# Reading a nanobody interface on DnaK

The binder covers a patch of helix and loop formed mainly by the C-terminal part of its target, a sequence designated molecular chaperone DnaK and possibly just one domain of it. The binder is a 118-residue nanobody. All structures and binding outcomes here come from computer prediction, with nothing measured in an experiment.

Target: MADSDRVRELLHAEDAATRRLIATLSSDIKDLSAAREGDNSDDEHDPEGSTLAFERSQADTLLRQSEERLIAIAEAEQRLERGTFGICTLCGNPIPEVRLEIRPYAPTCVACAS

Starting binder: QVQLQESGGGLVQAGGSLRLSCAASGYTDSINAMGWYRQAPGKEREFVAAIDSDGRTIYADSVKGRFTISRDNAKNTVYLQMNSLKPEDTAVYYCAAVTVDSPSEQYWGQGTQVTVSS

Here is the predicted structure of the unmutated complex.
């Protein structure tokens, strides 16, 4: 079983990586939006306009997923402070160590995960 | 039920390489994640590396850059490629797995000895 110090390190590393990704995605979305405004894409057969819209949609999805991960990390930190880290919030059974090494922010065992 | 069998351990000189294998049998379609742990004499078991069904990998800091975990889904086998081995890597290496069918359980192999001589 991972000790509390290792879990804090895993959560801090995940938080930092996620915040860097959010910053990159936010900048990409701003750049893609600026490119579309200058493209004058009234032409429905403009492949560059279609490509930019698709790239923005992908970036928006990743940004939303990254923001949700920050919330999950904050919640995992609270469970660590309360002494309930590593216990599935739905079934109450222990979450296996391998799962928590890979996803330290996970609130549930794999069977209870959506 | 899943059974895990490690292989590939042995004696190697410092700086050398070994590749460990962990073959899974039984109800292997339900495996969600697999990993490696190690235990040196007189020490607590420690995490080494893991890989999940999505291909996400994680490594202990002490092995990053030297060890690589990989999986062959066709053979239900996970591998640990260990390069630039050090005497401090000497331990019994254990394979572990988590399944969807028994999501609170972590399955363990019997272990394989790795010995790194100076």
């Amino acid at each position: 079983m991972a000790d509390s110090d290792r879990v804090r390190e895993l959560l801090h590393a995940e938080d930092a990586a996620t915040r860097r990704l959010i910053a990159t995605l936010s900048s990409d979305i701003k750049d893609l939006s600026a490119a579309r405004e200058g493209d004058n894409s009234d032409d429905e057969h403009d492949p560059e306009g279609s490509t930019l819209a698709f790239e923005r949609s992908q970036a928006d999805t990743l940004l939303r997923q990254s923001e949700e991960r920050l919330i999950a990390i904050a919640e995992a930190e609270q469970r660590l402070e309360r002494g309930t880290f590593g216990i599935c919030t739905l079934c109450g059974n222990p979450i296996p160590e391998v799962r928590l090494e890979i996803r330290p922010y996970a609130p549930t065992c794999v069977a209870c995960a959506s | 039920q899943v059974q895990l069998q490690e292989s590939g351990g042995g004696l190697v000189q410092a700086g050398g390489s070994l590749r460990l294998s962990c073959a899974a049998s039984g109800y292997t379609d339900s495996i969600n994640a697999m990993g490696w742990y190690r235990q040196a004499p007189g020490k607590e078991r420690e995490f080494v590396a893991a890989i999940d069904s999505d291909g996400r990998t994680i490594y202990a800091d002490s092995v990053k850059g030297r060890f690589t975990i990989s999986r062959d889904n066709a053979k239900n086998t996970v591998y640990l490629q260990m390069n630039s081995l050090k005497p401090e890597d000497t331990a019994v290496y254990y394979c572990a797995a988590v399944t969807v069918d028994s999501p609170s359980e972590q399955y363990w192999g019997q272990g394989t000895q790795v010995t790194v001589s100076s």

Residues are numbered sequentially along each chain, without an antibody numbering scheme. Each step changes the parent sequence, meaning the best binder so far, and is compared with it.

## Step 1: I58K

After I58K, does predicted binding go down?

No, it rises sharply. In CDR2, Ile58 rests only against the target's Ile102. Lysine keeps that contact, reaches Glu101, hydrogen-bonds to the Ile102 backbone and forms a salt bridge with Glu14. The binder's Arg56 also settles against the target's Arg103. A longer, unbranched side chain probably fits here better, though the contacts cannot say how much the charge adds. I58K joins the parent sequence.

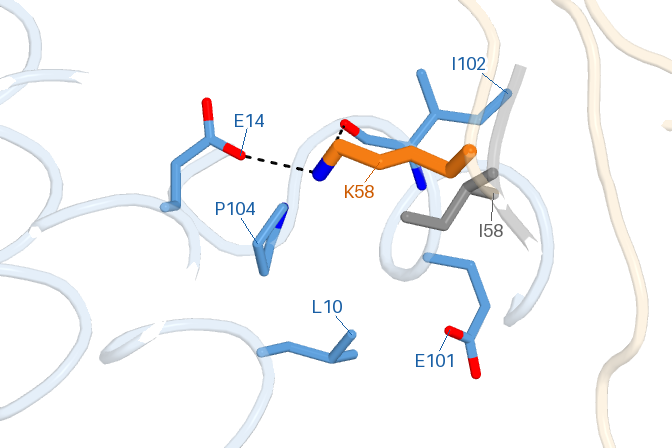
I58K near the target's Glu14, Glu101 and Ile102, with the old side chain gray, the new one orange and target residues blue. Dashes in these pictures mark polar contacts in a single prediction; the text counts only contacts that most of the models share.

## Step 2: D52T and S104G

Do D52T and S104G together hurt or help predicted binding?

They hurt badly, leaving no reliable model of the complex. In the parent, CDR2's Asp52 touches the target's Ile102 and pairs with Arg103, while CDR3's Ser104 lies against Pro94. Threonine removes a charge and glycine loosens the backbone, so either could be responsible. Neither is kept.

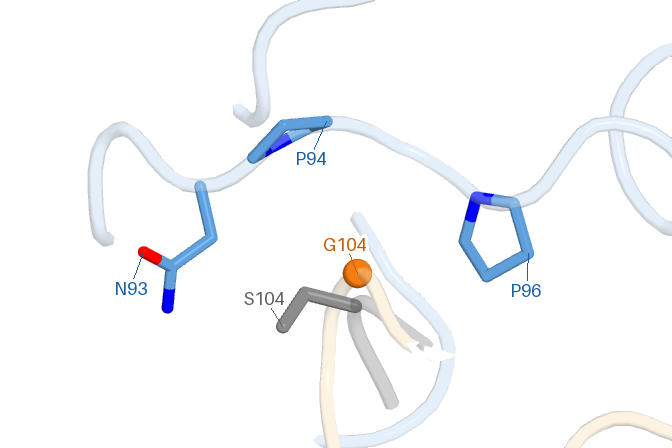
S104G beside the target's Asn93, Pro94 and Pro96.

## Step 3: S104Y

After S104Y, is the binder expected to hold the target more or less avidly?

Less avidly, it seems. Serine contacts the target's Pro94, whereas tyrosine lies against Asn93. The ring may be too bulky to sit comfortably beside this loop. Ser104 stays.

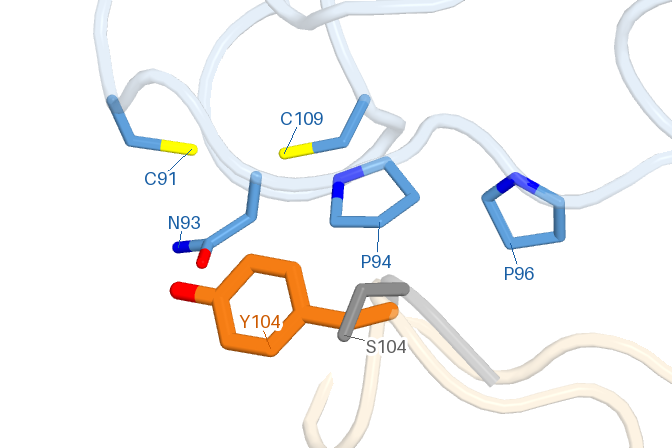
S104Y with the target's Asn93, Pro94 and Cys109.

## Step 4: R56Y

How would predicted binding shift if the binder took on R56Y?

It would likely weaken. Although close to the target's positive Arg69 and Arg103, CDR2's Arg56 forms a salt bridge with Glu14, hydrogen-bonds to the Ile102 backbone and presses against Ile102 and Arg103. Tyrosine retains only the packing on Ile102. The lost polar bonds apparently outweigh any relief from repulsion, and the change is dropped.

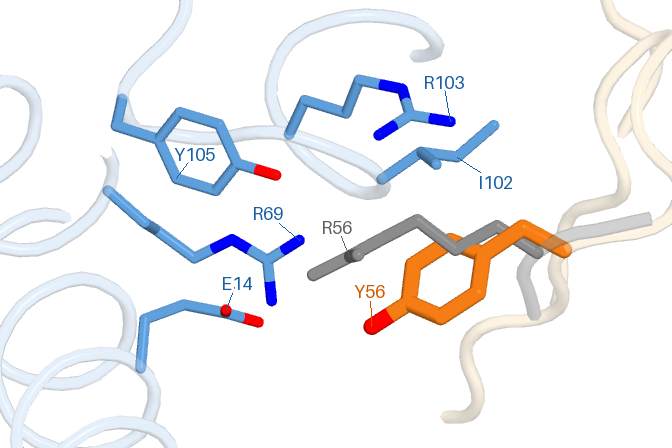
R56Y among the target's Glu14, Arg69, Ile102 and Arg103.

## Step 5: R56D

Is R56D good or bad for modelled binding?

Bad. Aspartate makes a salt bridge with the target's Arg103 but gives up arginine's links to Glu14 and Ile102. The binder's Lys58 also loses its hydrogen bond to the Ile102 backbone. One new charge pair seems a poor trade for arginine's reach, so Arg56 remains.

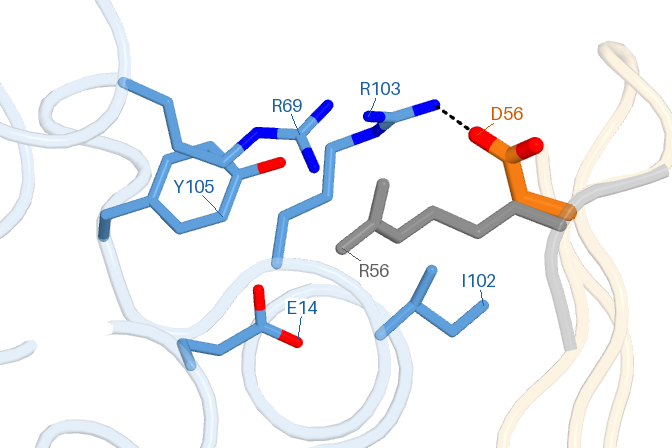
R56D with the target's Glu14, Ile102 and Arg103.

## Step 6: A33G and T99L

What is the predicted binding consequence of A33G with T99L?

Greatly reduced binding. CDR1's Ala33 grazes the target's Val98 and Ile102, while glycine brushes only Val98. CDR3's Thr99 lightly touches the target's Val110, and leucine finds no consistent partner. Such small losses hardly explain so large a drop. Altered loop shape is possible, but neither change can be singled out, and both are discarded.

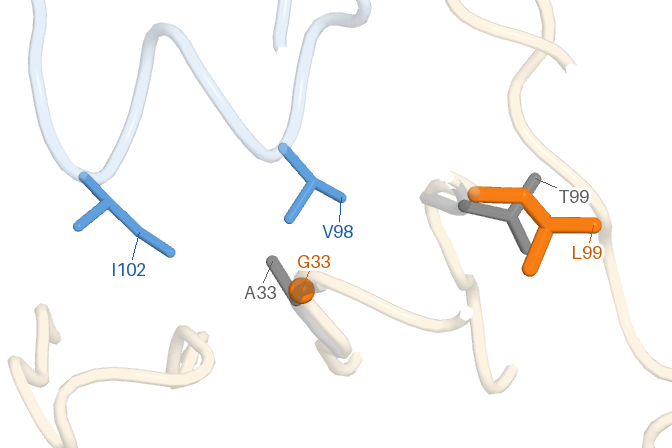
A33G and T99L, shown with the target's Val98 and Ile102.

## Step 7: D52L and T99N

Does computed binding fall after D52L and T99N?

Yes, steeply, and the binder can no longer be placed with confidence. Leucine cannot reproduce Asp52's salt bridge with the target's Arg103, while asparagine replaces a threonine that only skims Val110. The missing charge is a plausible cause, though this pair does not isolate it. The parent sequence stands.

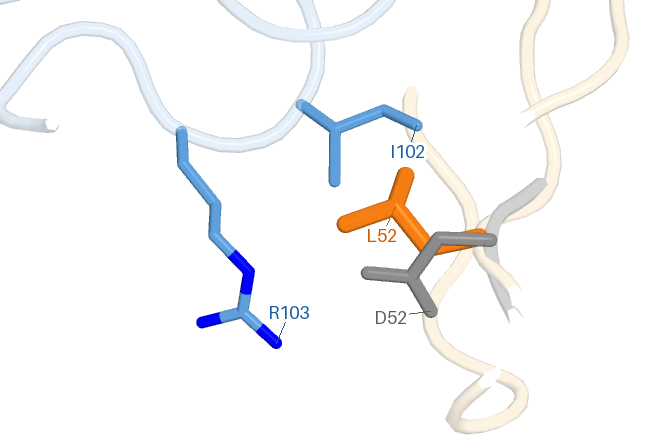
D52L near the target's Ile102 and Arg103, with the variant overlaid on the earlier design's pose.

## Step 8: R56L and K58F

Does combining R56L with K58F hurt or help in the model?

It hurts severely, and no dependable pose emerges. Both original residues form salt bridges with the target's Glu14 and hydrogen-bond to the Ile102 backbone. Leucine and phenylalanine side chains can do neither, which probably leaves Glu14 without a binder partner. The pair is set aside.

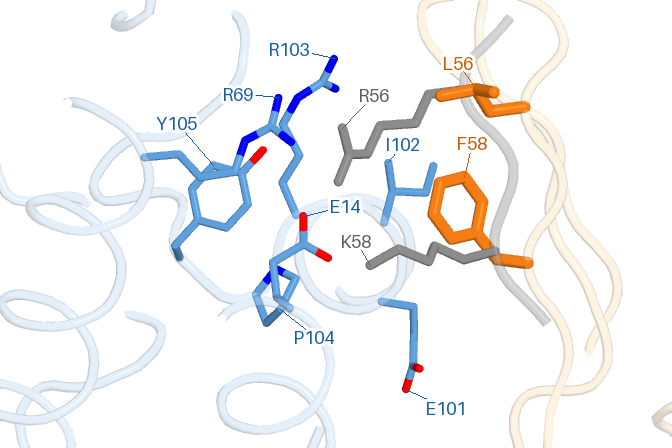
R56L and K58F with the target's Glu14, Glu101, Ile102 and Arg103.

## Step 9: V98A

With V98A, is predicted binding more or less avid?

Less avid, apparently. This CDR3 position touches the target's Pro96 with either side chain. Elsewhere, however, the binder's framework Tyr37 loses contact with the target's Val98, and Lys58 loses its hydrogen bond to the Ile102 backbone. Valine's bulk may help seat the wider interface, and it is retained.

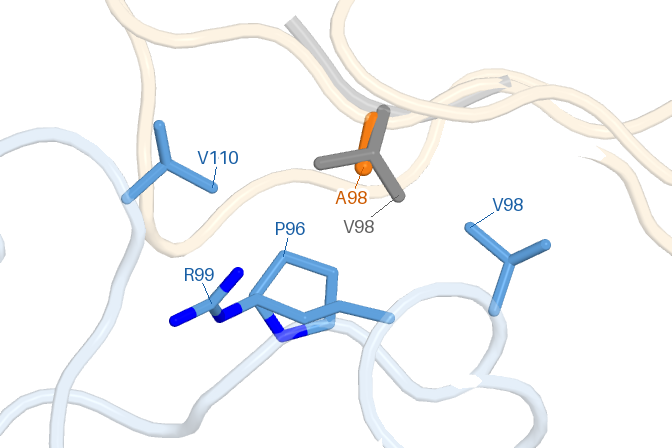
The binder's V98A beside the target's Pro96, Val98 and Arg99.

## Step 10: A50E and K58Q

How would binding be expected to shift with A50E and K58Q?

It would probably weaken greatly, with no trustworthy bound arrangement. CDR2's Ala50 sits against the target's hydrophobic Ile102, where a larger, charged glutamate may fit poorly. Glutamine also removes Lys58's charge pairing with Glu14. Their effects cannot be separated, and neither goes forward.

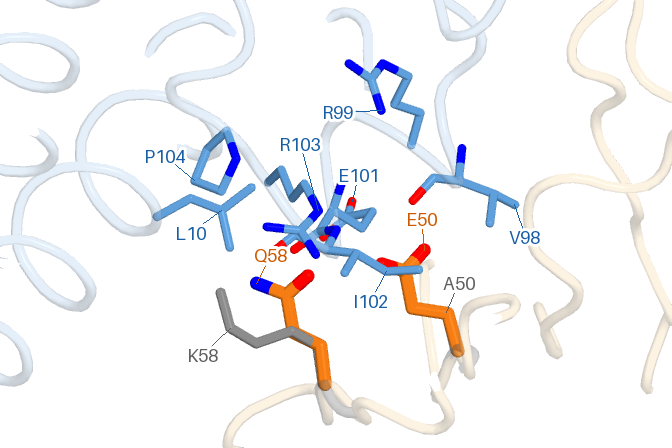
A50E and K58Q near the target's Glu101 and Ile102, with the variant superimposed on the earlier design's pose.

## Step 11: K58M

Is K58M good or bad for predicted binding?

Neither, as it comes out about level. Methionine keeps the packing on the target's Ile102 but loses the Glu14 salt bridge, the Glu101 contact and the backbone hydrogen bond. This suggests that a long, flexible shape matters more here than charge, at least while the binder has Arg56. Lys58 stays in the parent.

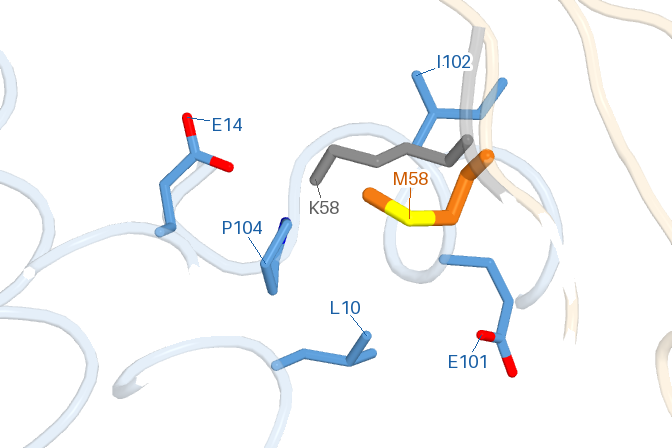
K58M alongside the target's Glu14, Glu101 and Ile102.

## Step 12: I51P

What does I51P mean for computed binding?

A large reduction, with no convincing pose. CDR2's Ile51 has only marginal contact with the target's Ile102, so direct contacts explain little. Proline lacks a backbone NH and may distort the strand that positions the binder's Ala50 and Asp52. The change is rejected.

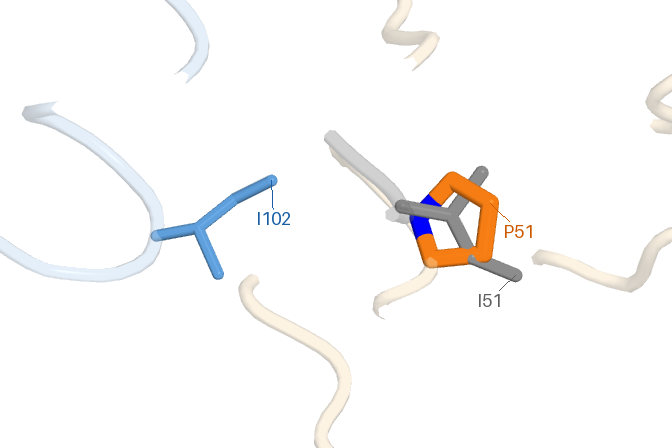
I51P next to the target's Ile102.

## Step 13: S104I

After S104I, is binding predicted to go down?

Yes, by a wide margin. Serine's contact with the target's Pro94 disappears, and isoleucine makes no stable contact in its place. The binder's Arg56 also stops packing against the target's Arg103. As with tyrosine, bulk seems unwelcome here, and branching near the backbone may make it worse. Ser104 is kept.

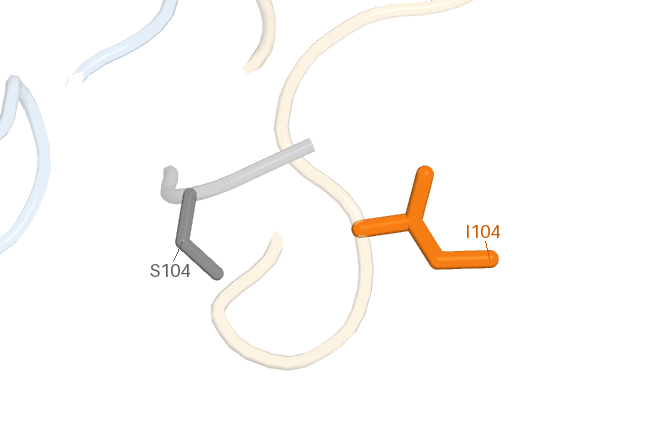
S104I, with the old binder overlaid on the new pose and no target residue near enough to draw.

## Step 14: A33E

Does A33E hurt or help predicted binding?

It helps. Where alanine only grazes the target's Val98 and Ile102, glutamate packs against Arg99 and Ile102 and forms a salt bridge with Arg99. The binder's Val100 also gains contact with the target's Ala111. Fuller contact with this helix is a likely reason, perhaps aided by charge. A33E enters the parent sequence.

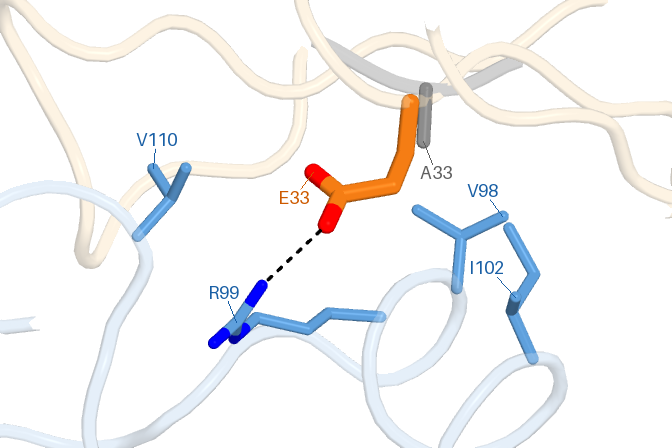
A33E facing the target's Val98, Arg99 and Ile102.

## Step 15: E33P and A50G

After E33P and A50G, does the modelled binder hold on more or less avidly?

More avidly, it seems. Proline gives up the salt bridge but nestles against the target's Val98, Arg99 and Ile102. Glycine at binder position 50 only brushes Ile102, and the binder's Val98 loses a contact with the target's Val98. Proline may supply a snug, rigid surface while glycine makes room, but neither can be credited alone. Both are carried forward.

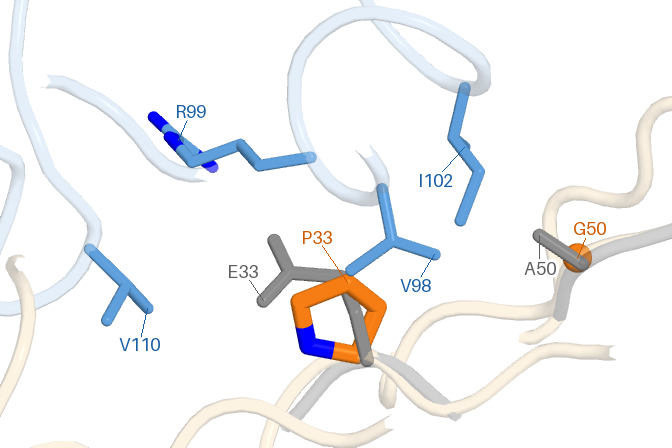
E33P and A50G with the target's Val98, Arg99 and Ile102.

## Step 16: S104A

How would S104A shift predicted binding?

It would probably stay about the same. Alanine touches the target's Asn93 instead of Pro94. Tyrosine makes the same switch and fares worse, so small size seems to count for more than the exact partner or serine's hydroxyl. The parent sequence is unchanged.

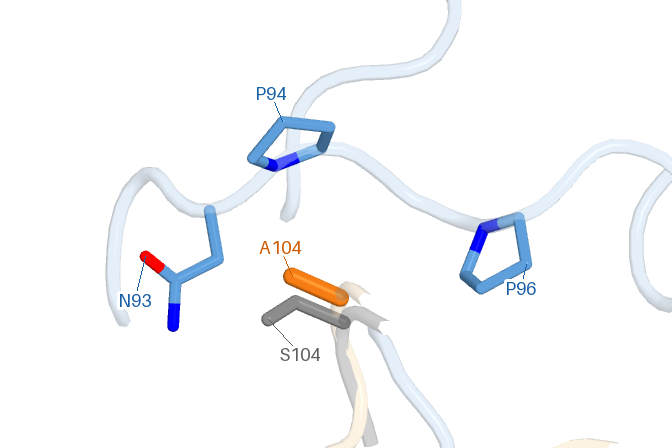
S104A near the target's Asn93, Pro94 and Pro96.

## The resulting design

The best design comes from step 15 and differs from the start by A33P, A50G and I58K. Its interface is modelled with confidence, and its predicted binding is far better than the starting binder's.

Final binder: QVQLQESGGGLVQAGGSLRLSCAASGYTDSINPMGWYRQAPGKEREFVAGIDSDGRTKYADSVKGRFTISRDNAKNTVYLQMNSLKPEDTAVYYCAAVTVDSPSEQYWGQGTQVTVSS

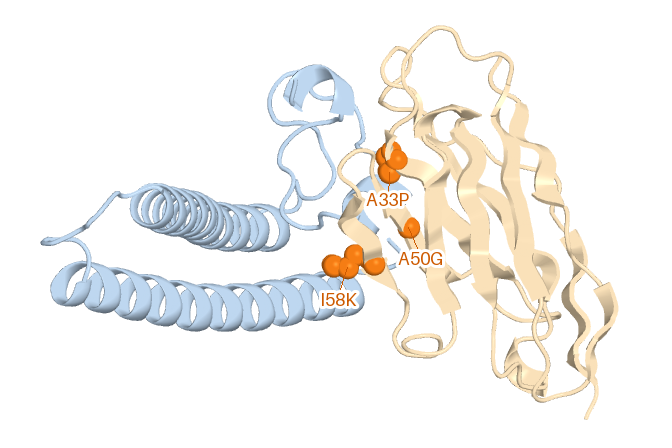
The whole final complex, with the target pale blue, the binder pale orange and side chains that differ from the start as orange spheres.

## What this target wants from a binder

The predictions favor close packing around the target's Val98, Arg99 and Ile102. At binder position 33, glutamate improves on alanine, and proline paired with glycine at 50 does better still.

In CDR2, they favor arginine at 56, reaching the target's Glu14 and Ile102 backbone, and a long, flexible lysine or methionine at 58. The binder's Asp52 and Asp54 both pair with the target's Arg103, although neither is tested alone.

In CDR3, they favor valine over alanine at 98 and a small serine or alanine at 104. The binder's Asn32, Val100 and Pro103 cover the target's Cys109 to Ala111, while Tyr37, Phe47 and Gln106 meet its Glu97, Val98 and Glu101. These supporting positions are untested.

The predictions argue against bulk at binder position 104, proline at 51, and tyrosine or aspartate at 56. With less certainty, since the evidence comes from paired changes, they also discourage replacing Asp52 or Thr99, putting glutamate at 50, or making both 56 and 58 hydrophobic.